Q: The target is a GIY-YIG nuclease family protein from Chloroflexota.

Target sequence: MSAYCYIVECIDGSFYTGWTTDPQRRLKQHNAGSGARYTRARCPVQLVYVEVQPNRSMAMKREKTIKKLSHAQKQALADEKKISDGGDVSESIS

Starting minibinder: SPNQYFRVKVLDNGKIYNFTIPESEVEEEAKKMPGVKVEELDAAALAELLIIIALKKLKKAKQ

Here is the predicted structure of the unmutated complex.
């Protein structure tokens, strides 16, 4: 069962990091259960990075690591010219 | 509108895939889900919709 970590760039240039295992089911649940909160995020966002992980546990661990990265490091993950190998804090970046 | 697409970089098993997802494709996918309106989605819900589309493209690219 695959899982996914992702980075969204918000309109103000900030980054939001998340993870999911079944986006289709989660989107259906969002719509069915609580779409009633009201519209809220009308601002465009960009999904700039997705990383496939082998399972939920690895996706949760990787998501925590990505959240600790600086803005510049998150931008580097999203940049198609470079991939940071900084999944874990113990890695050297080169 | 002039800026009507999303660019998504997907890293899967050490390989990088770059996809362009036009806003029209996002709207088409949203229409398959009753009650989903793209302009009312929060950032996490929009990300999940974009992931669904990106994974469909990834599956085709790997065939």
């Amino acid at each position: 069962m695959s899982a996914y970590c992702y980075i969204v760039e918000c309109i103000d240039g900030s980054f939001y990091t998340g993870w999911t295992t079944d986006p289709q089911r989660r989107l259906k649940q969002h719509n069915a259960g609580s779409g009633a909160r009201y519209t809220r995020a009308r601002c465009p966002v960009q999904l700039v990075y997705v990383e496939v992980q082998p399972n939920r546990s690895m996706a949760m661990k990787r998501e925590k690591t990505i959240k600790k990265l600086s803005h510049a490091q998150k931008q580097a993950l999203a940049d198609e010219k470079k991939i940071s190998d900084g999944g874990d804090v113990s890695e050297s970046i080169s | 509108s002039p800026n009507q697409y999303f660019r998504v970089k997907v890293l899967d098993n050490g390989k990088i895939y770059n996809f362009t997802i036009p806003e029209s494709e996002v709207e088409e996918e949203a229409k398959k889900m009753p009650g989903v309106k793209v302009e009312e989605l929060d950032a996490a819900a929009l990300a999940e919709l974009l992931i669904i589309i990106a994974l469909k493209k990834l599956k085709k690219a790997k065939q």

A: All structures and binding outcomes here are computed predictions, not measurements.

Q: What happens with proline in place of the binder's Val36 and alanine in place of Ile52?

A: The design ranks worse than the start, which remains the running best. Loop residue Pro36 rests against the target's Asn31, but Ala52, in helix 2, hardly reaches the target's Pro23 and Gln24, where isoleucine sits snugly. The binder also shifts. Lost helix packing is a plausible cause, though neither swap is tested alone.

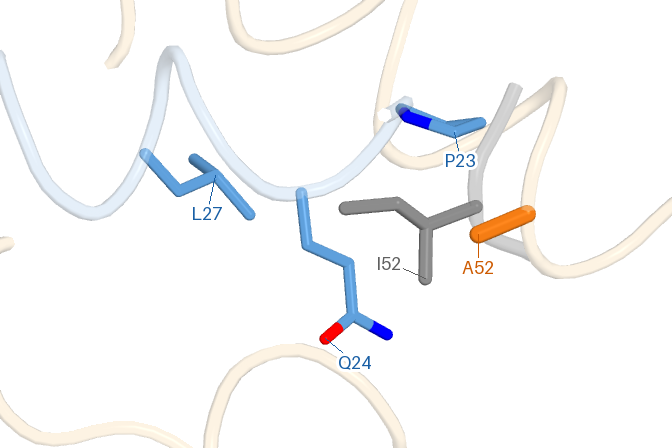
Alanine in place of Ile52, with the old side chain gray, the new one orange, and target residues Pro23, Gln24 and Leu27 blue. Each close-up shows one of several predicted models, with close polar atoms joined by dashes; the text goes by what most predictions agree on, which may be fewer bonds.

Q: What about tyrosine in place of Leu55?

A: That is predicted to weaken binding. Either side chain meets the target's Tyr4 from helix 2. Some contacts appear elsewhere, but the binder's Asp12 and Ile51 lose touch with the target's Val52 and Pro23, respectively. The larger ring may disturb how the binder sits.

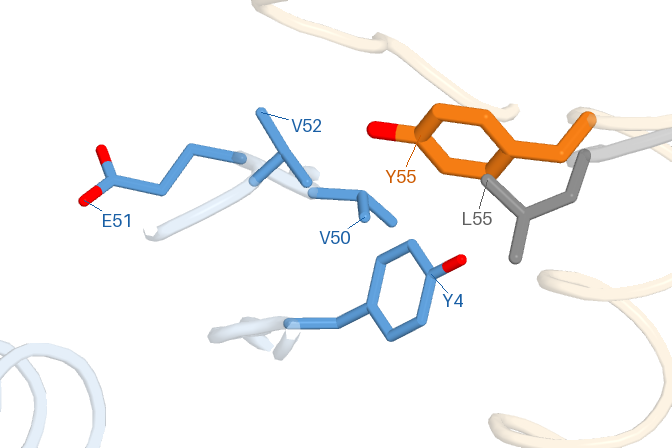
Tyrosine in place of Leu55, with target residues Tyr4, Val50 and Val52.

Q: And tyrosine in place of Leu11, with serine in place of Ile16?

A: The ranking is about the same, so neither is kept. In strand 1, Tyr11 does what leucine does, lying against the target's Tyr49 and Glu51 while its backbone hydrogen-bonds with Val50 and Val52. In strand 2, Ile16 has no lasting contact, and serine only grazes the target's Ser90 and Glu91.

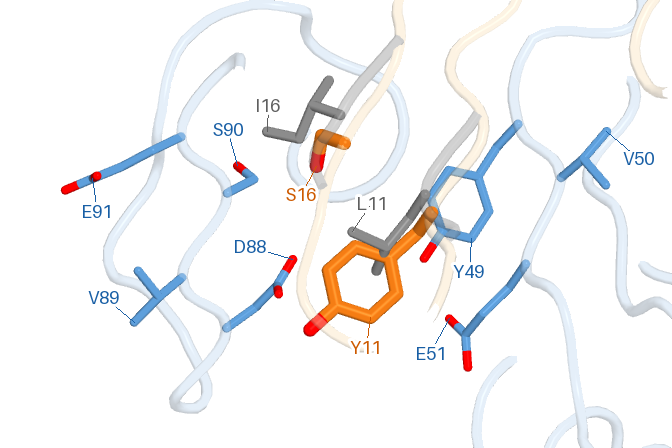
Tyrosine in place of Leu11 and serine in place of Ile16, with target residues Tyr49, Glu51, Ser90 and Glu91.

Q: How about asparagine in place of Leu11 and tryptophan in place of Asp42?

A: This design is expected to be a stronger binder and becomes the running best. Asn11 preserves leucine's contacts, and its polar amide adds a hydrogen bond to the target's Tyr49. Where loop residue Asp42 only brushes the target's His30, the broad tryptophan covers His30, Gly35, Ala36 and Tyr38 and hydrogen-bonds to the Arg37 backbone. Elsewhere, the binder's Arg7 gains a salt bridge to the target's Glu80, and binder Lys9 pairs its backbone with target Val48. Either swap could be responsible.

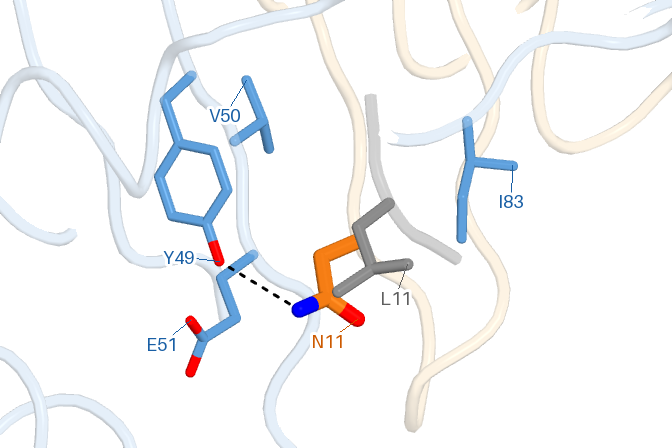
Asparagine in place of Leu11, with target residues Tyr49, Val50 and Glu51.

Q: From there, what comes of arginine in place of Ile16 and phenylalanine in place of Trp42?

A: Predicted binding is essentially unchanged, and the running best stands. Unlike isoleucine, Arg16 reaches the target, touching Glu80 and hydrogen-bonding to the Leu77 backbone, but the binder's Arg7 and Lys9 lose their bonds to those residues. Phe42 keeps a ring against the target's His30 and Tyr38, without tryptophan's hydrogen bond. Gains and losses may cancel.

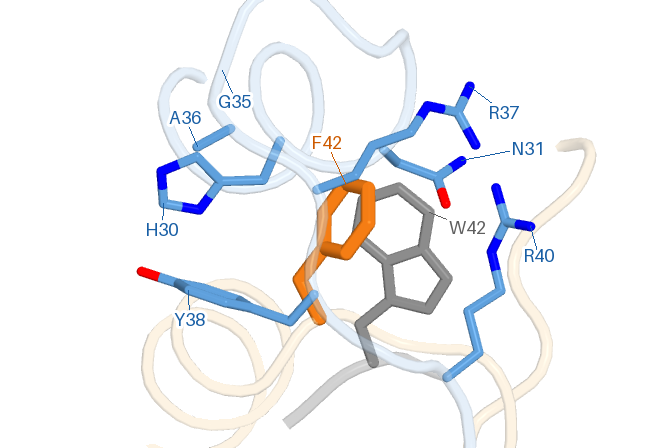
Phenylalanine in place of Trp42, with target residues His30, Arg37 and Tyr38.

Q: What about lysine in place of Arg7 and tyrosine in place of Gly35?

A: The design ranks about level and is not adopted. In strand 1, Lys7 gives up the salt bridge to the target's Glu80 and only skims Leu47 and Val48. Loop residue Tyr35 leans on the target's Lys28, whereas glycine just grazes Asn31. The salt bridge seems either dispensable or compensated for.

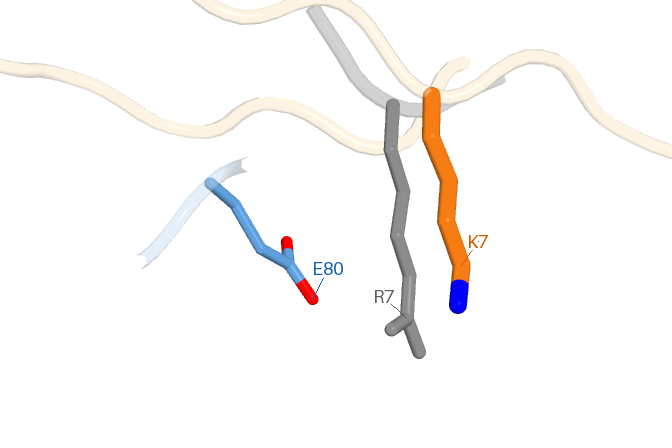
Lysine in place of Arg7, with target residue Glu80.

Q: And histidine in place of Asp12?

A: The swap is predicted to weaken binding. Both residues touch the target's Val52 from strand 1. The binder's Arg7 loses its salt bridge, but other designs lose it without ranking worse, so the contacts offer no clear explanation.

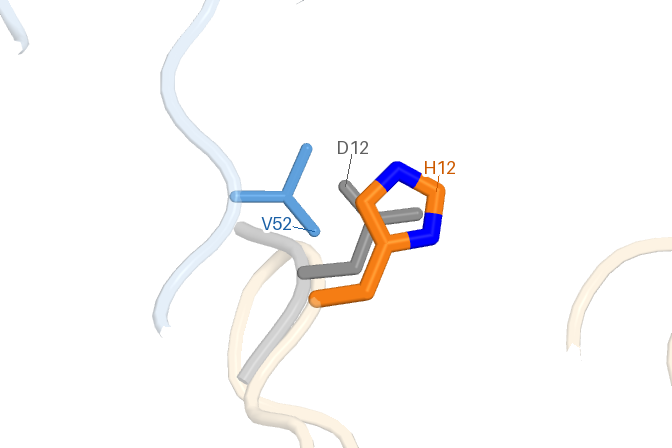
Histidine in place of Asp12, with target residue Val52.

Q: How does methionine in place of Ala43 fare?

A: It ranks worse. This helix 2 position keeps its contact with the target's Val45, and the longer side chain also reaches Cys10. The contacts don't account for the decline, but they show that touching more of the target need not help.

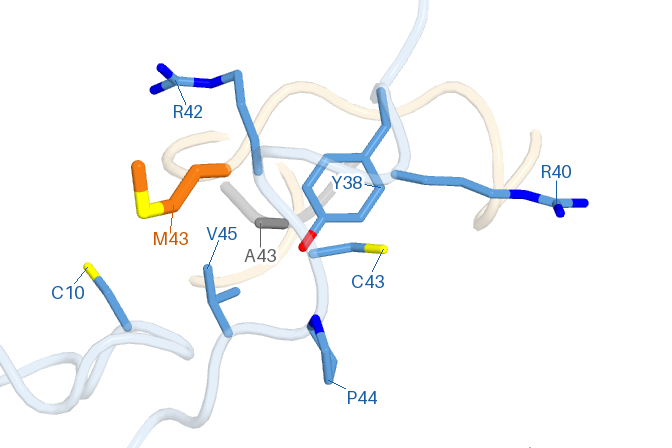
Methionine in place of Ala43, with target residues Cys10, Pro44 and Val45.

Q: What does glutamine in place of Val8 do?

A: The design is expected to be a far weaker binder. Valine, in strand 1, lies against the target's Leu47, while the glutamine version cannot be placed reliably on the target. Valine's branched, nonpolar side chain suits both a strand and a leucine neighbor, and a flexible polar one probably suits them less.

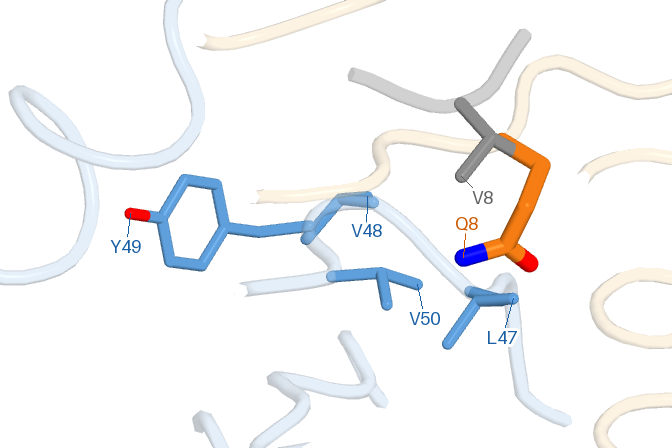
Glutamine in place of Val8, laid onto the earlier design's pose, with target residues Leu47, Val48 and Tyr49.

Q: What about tryptophan in place of Ile16 and arginine in place of Trp42?

A: Together they are predicted to weaken binding. Trp16 gains contact with the target's Tyr49 and Glu80, but the binder's Lys9 loses its hold on target Tyr49 and its backbone bond with Val48. Arg42 leaves the target's His30 and Tyr38 and lies along Asn31, Gly33 and Gly35, close to the positive Arg37. Charge repulsion or disturbed strand pairing could each contribute.

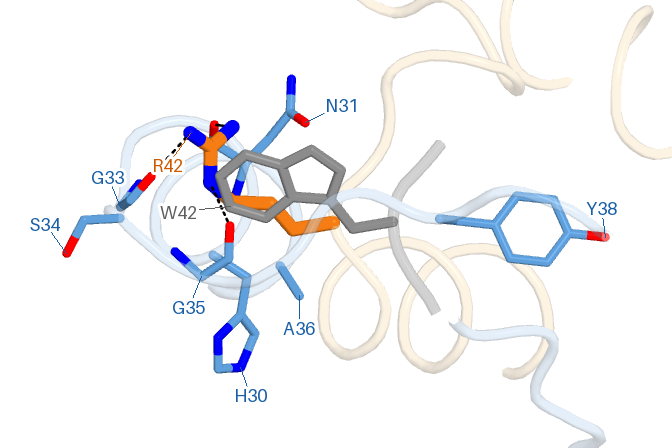
Arginine in place of Trp42, with target residues His30, Asn31, Gly33 and Gly35.

Q: And phenylalanine in place of Ala45, with arginine in place of Ile51?

A: That design ranks far worse. In the running best, these helix 2 residues both meet the target, Ala45 at His30 and Ile51 at Tyr6, Pro23 and Leu47. Neither replacement holds a stable contact, and the binder sits in a different pose. A charge in that nonpolar patch, a bulky ring at a small residue's site, or both may dislodge the helix.

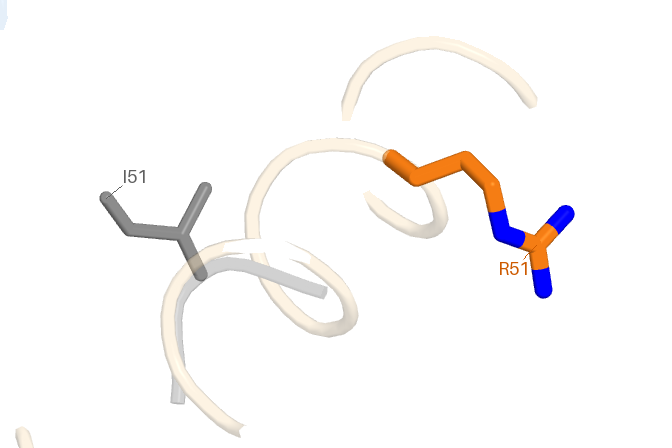
Arginine in place of Ile51, with the old binder laid onto the new pose and no target residue near enough to draw.

Q: What follows from tryptophan in place of Lys9 and arginine in place of Glu48?

A: A far weaker binder is expected, with no trustworthy pose. In strand 1, Lys9 pairs with the target's Val48 and Val50, lies against Tyr49, and hydrogen-bonds to the backbone of Leu77 and Asp79. In helix 2, Glu48 forms a salt bridge with the target's Arg26, which arginine would probably repel. The effects of the two swaps cannot be separated.

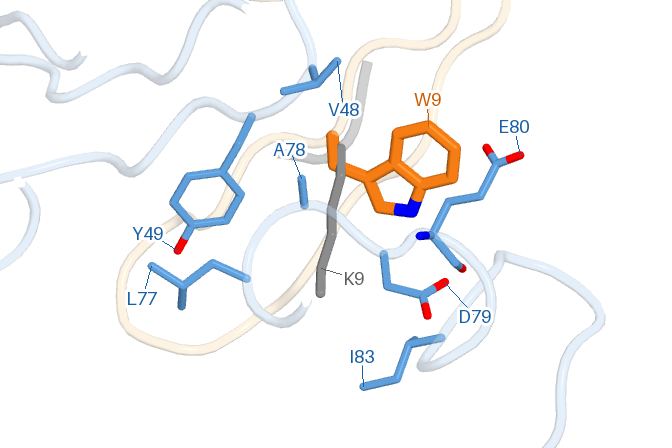
Tryptophan in place of Lys9, laid onto the earlier design's pose, with target residues Tyr49, Leu77 and Asp79.

Q: How about glycine in place of Asp12?

A: It is predicted to weaken binding greatly. Aspartate touches the target's Val52, whereas with glycine no reliable arrangement of the complex emerges. Glycine's flexibility may loosen the strand just beside its backbone pairing with the target.

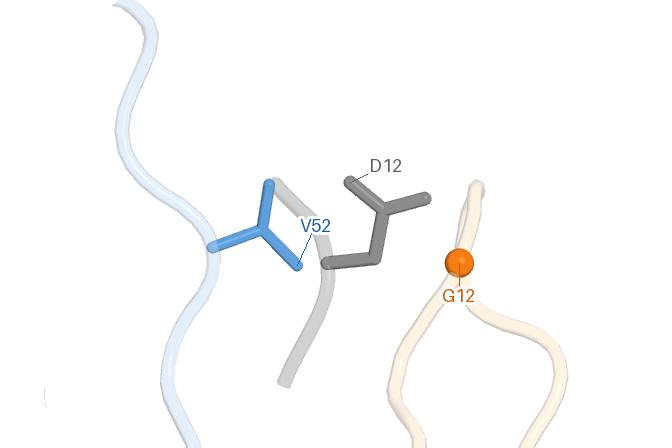
Glycine in place of Asp12, laid onto the earlier design's pose, with target residue Val52.

Q: And glutamate in place of Lys9?

A: The design ranks far worse. Backbone pairing with the target's Val48 and Val50 survives, as does contact with Tyr49, but the hydrogen bonds to the target's loop move from Leu77 and Asp79 to Glu80 and Lys81. A likely problem is the negative charge, now beside the target's acidic Asp79 and Glu80.

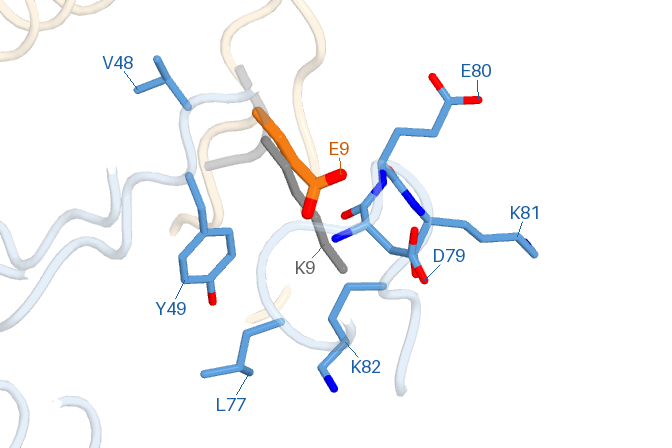
Glutamate in place of Lys9, with target residues Tyr49, Asp79, Glu80 and Lys81.

Q: What happens with leucine in place of Ile51?

A: This swap is predicted to strengthen binding, and it joins Asn11 and Trp42 in the running best. Leucine still meets the target's Tyr6 and Pro23, and touches Val50 where isoleucine touches Leu47. The binder's Ala44 also gains contact with target His30, and binder Glu48 hydrogen-bonds to target Tyr6. Moving the side chain's branch may seat the helix better while keeping the patch nonpolar.

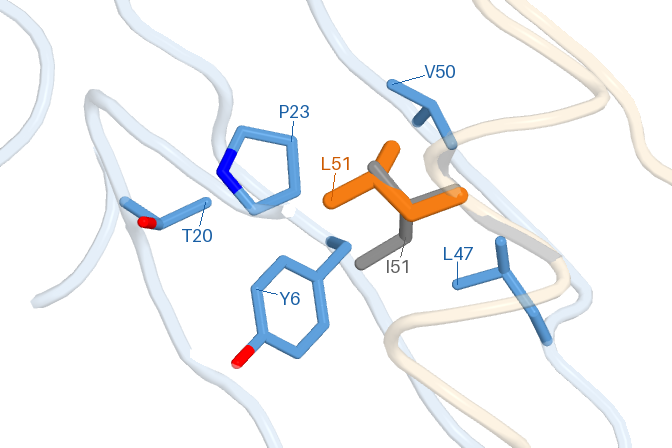
Leucine in place of Ile51, with target residues Tyr6, Pro23, Leu47 and Val50.

Q: What about glycine in place of Ala45?

A: The ranking hardly moves, so alanine stays. Its methyl group rests on the target's His30, while glycine only brushes Leu27 and His30. The new contacts of the binder's Ala44 and Glu48 vanish too, suggesting that they are not essential to leucine's advantage.

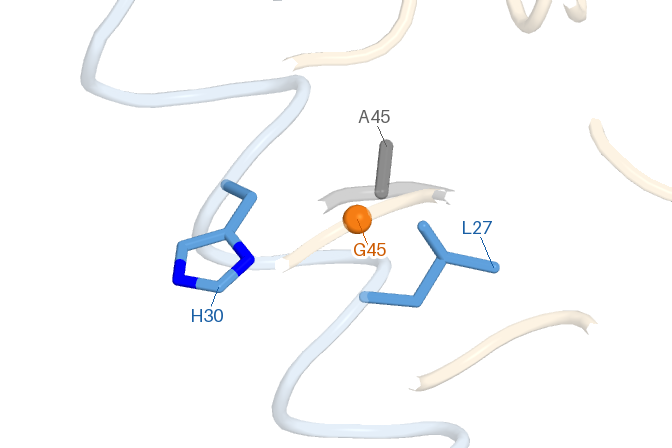
Glycine in place of Ala45, with target residues Leu27 and His30.

Q: And glycine in place of Trp42?

A: Predicted binding is about the same, and tryptophan is retained. In this running best, Trp42 only skims the target's His30, Arg37 and Tyr38. Glycine has faint contact with the target's Arg40 and Cys43, and the binder shifts. The large ring appears dispensable, at least with Leu51 present.

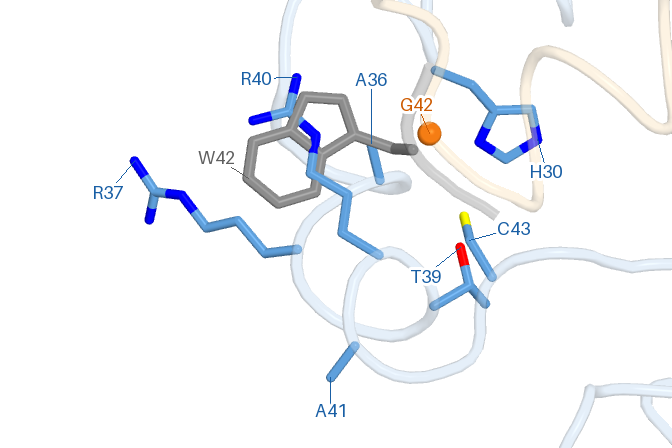
Glycine in place of Trp42, with target residues His30, Arg37, Arg40 and Cys43.

Q: How do tyrosine in place of Leu46 and histidine in place of Leu51 fare?

A: The design is expected to be a much weaker binder. In helix 2, Leu46 lightly touches the target's Pro44 and Val45, and tyrosine finds no steady partner. His51 leaves the target's Tyr6, Pro23 and Val50 for Tyr4 as the pose shifts. Polar histidine may suit that patch poorly, though the other swap could share the blame.

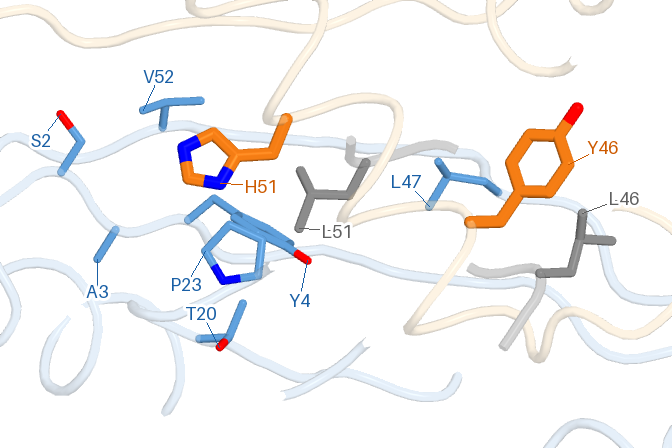
Histidine in place of Leu51 and tyrosine in place of Leu46, with target residues Tyr4, Pro23 and Leu47.

Q: What about tyrosine in place of Leu50?

A: It ranks better and becomes the running best. From helix 2, tyrosine keeps leucine's contact with the target's Leu47 and extends to Val45, so its ring plausibly covers more of that nonpolar strand. The binder's Phe6, Val8 and Glu48 also gain contacts with the target's Gln46, Val48 and Pro23, respectively.

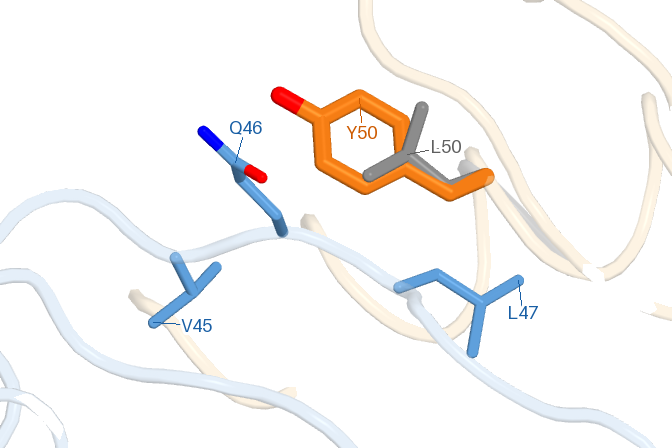
Tyrosine in place of Leu50, with target residues Val45, Gln46 and Leu47.

Q: Which design is best overall?

A: The one carrying Asn11, Trp42, Tyr50 and Leu51. It ranks far better than the start, and its interface is predicted with confidence.

Final sequence: SPNQYFRVKVNDNGKIYNFTIPESEVEEEAKKMPGVKVEELWAAALAELYLIIALKKLKKAKQ

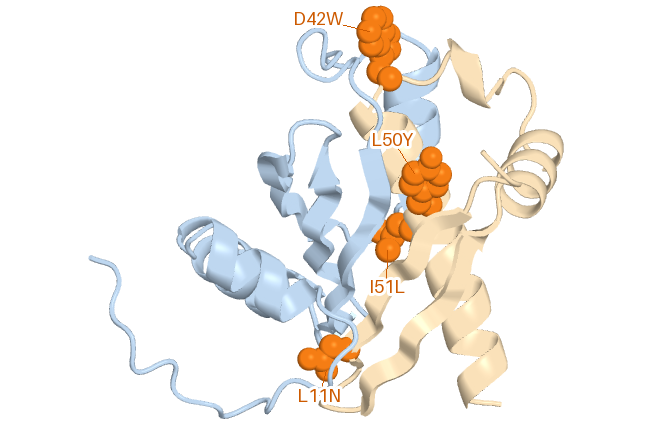
The whole final complex, with the target pale blue, the binder pale orange, and side chains that differ from the start as orange spheres.

Q: So what does this target want from a binder?

A: The predictions favor a strand and a helix working together. Binder positions 9 and 11 pair their backbones with the target's Val48, Val50 and Val52. Along that strand, the favored residues are nonpolar Val8, positive Lys9 near the target's acidic loop, and Asp12. Position 11 appears more tolerant, with asparagine offering a hydrogen bond to the target's Tyr49.

On the helix, the clearest predicted gains come from Tyr50, over the target's Val45 and Leu47, and Leu51, against the target's Tyr6, Pro23 and Val50. The best design also keeps Glu48 near the target's Arg26 and Ile52 on the target's Pro23, while binder positions 42 and 45 each tolerate glycine.

The predictions disfavor glutamine at binder position 8, glutamate at 9, glycine or histidine at 12, and the bulkier methionine at 43 or tyrosine at 55. Charged or polar residues at 51 and arginine at 42 or 48 also look risky, although that evidence comes only from paired swaps.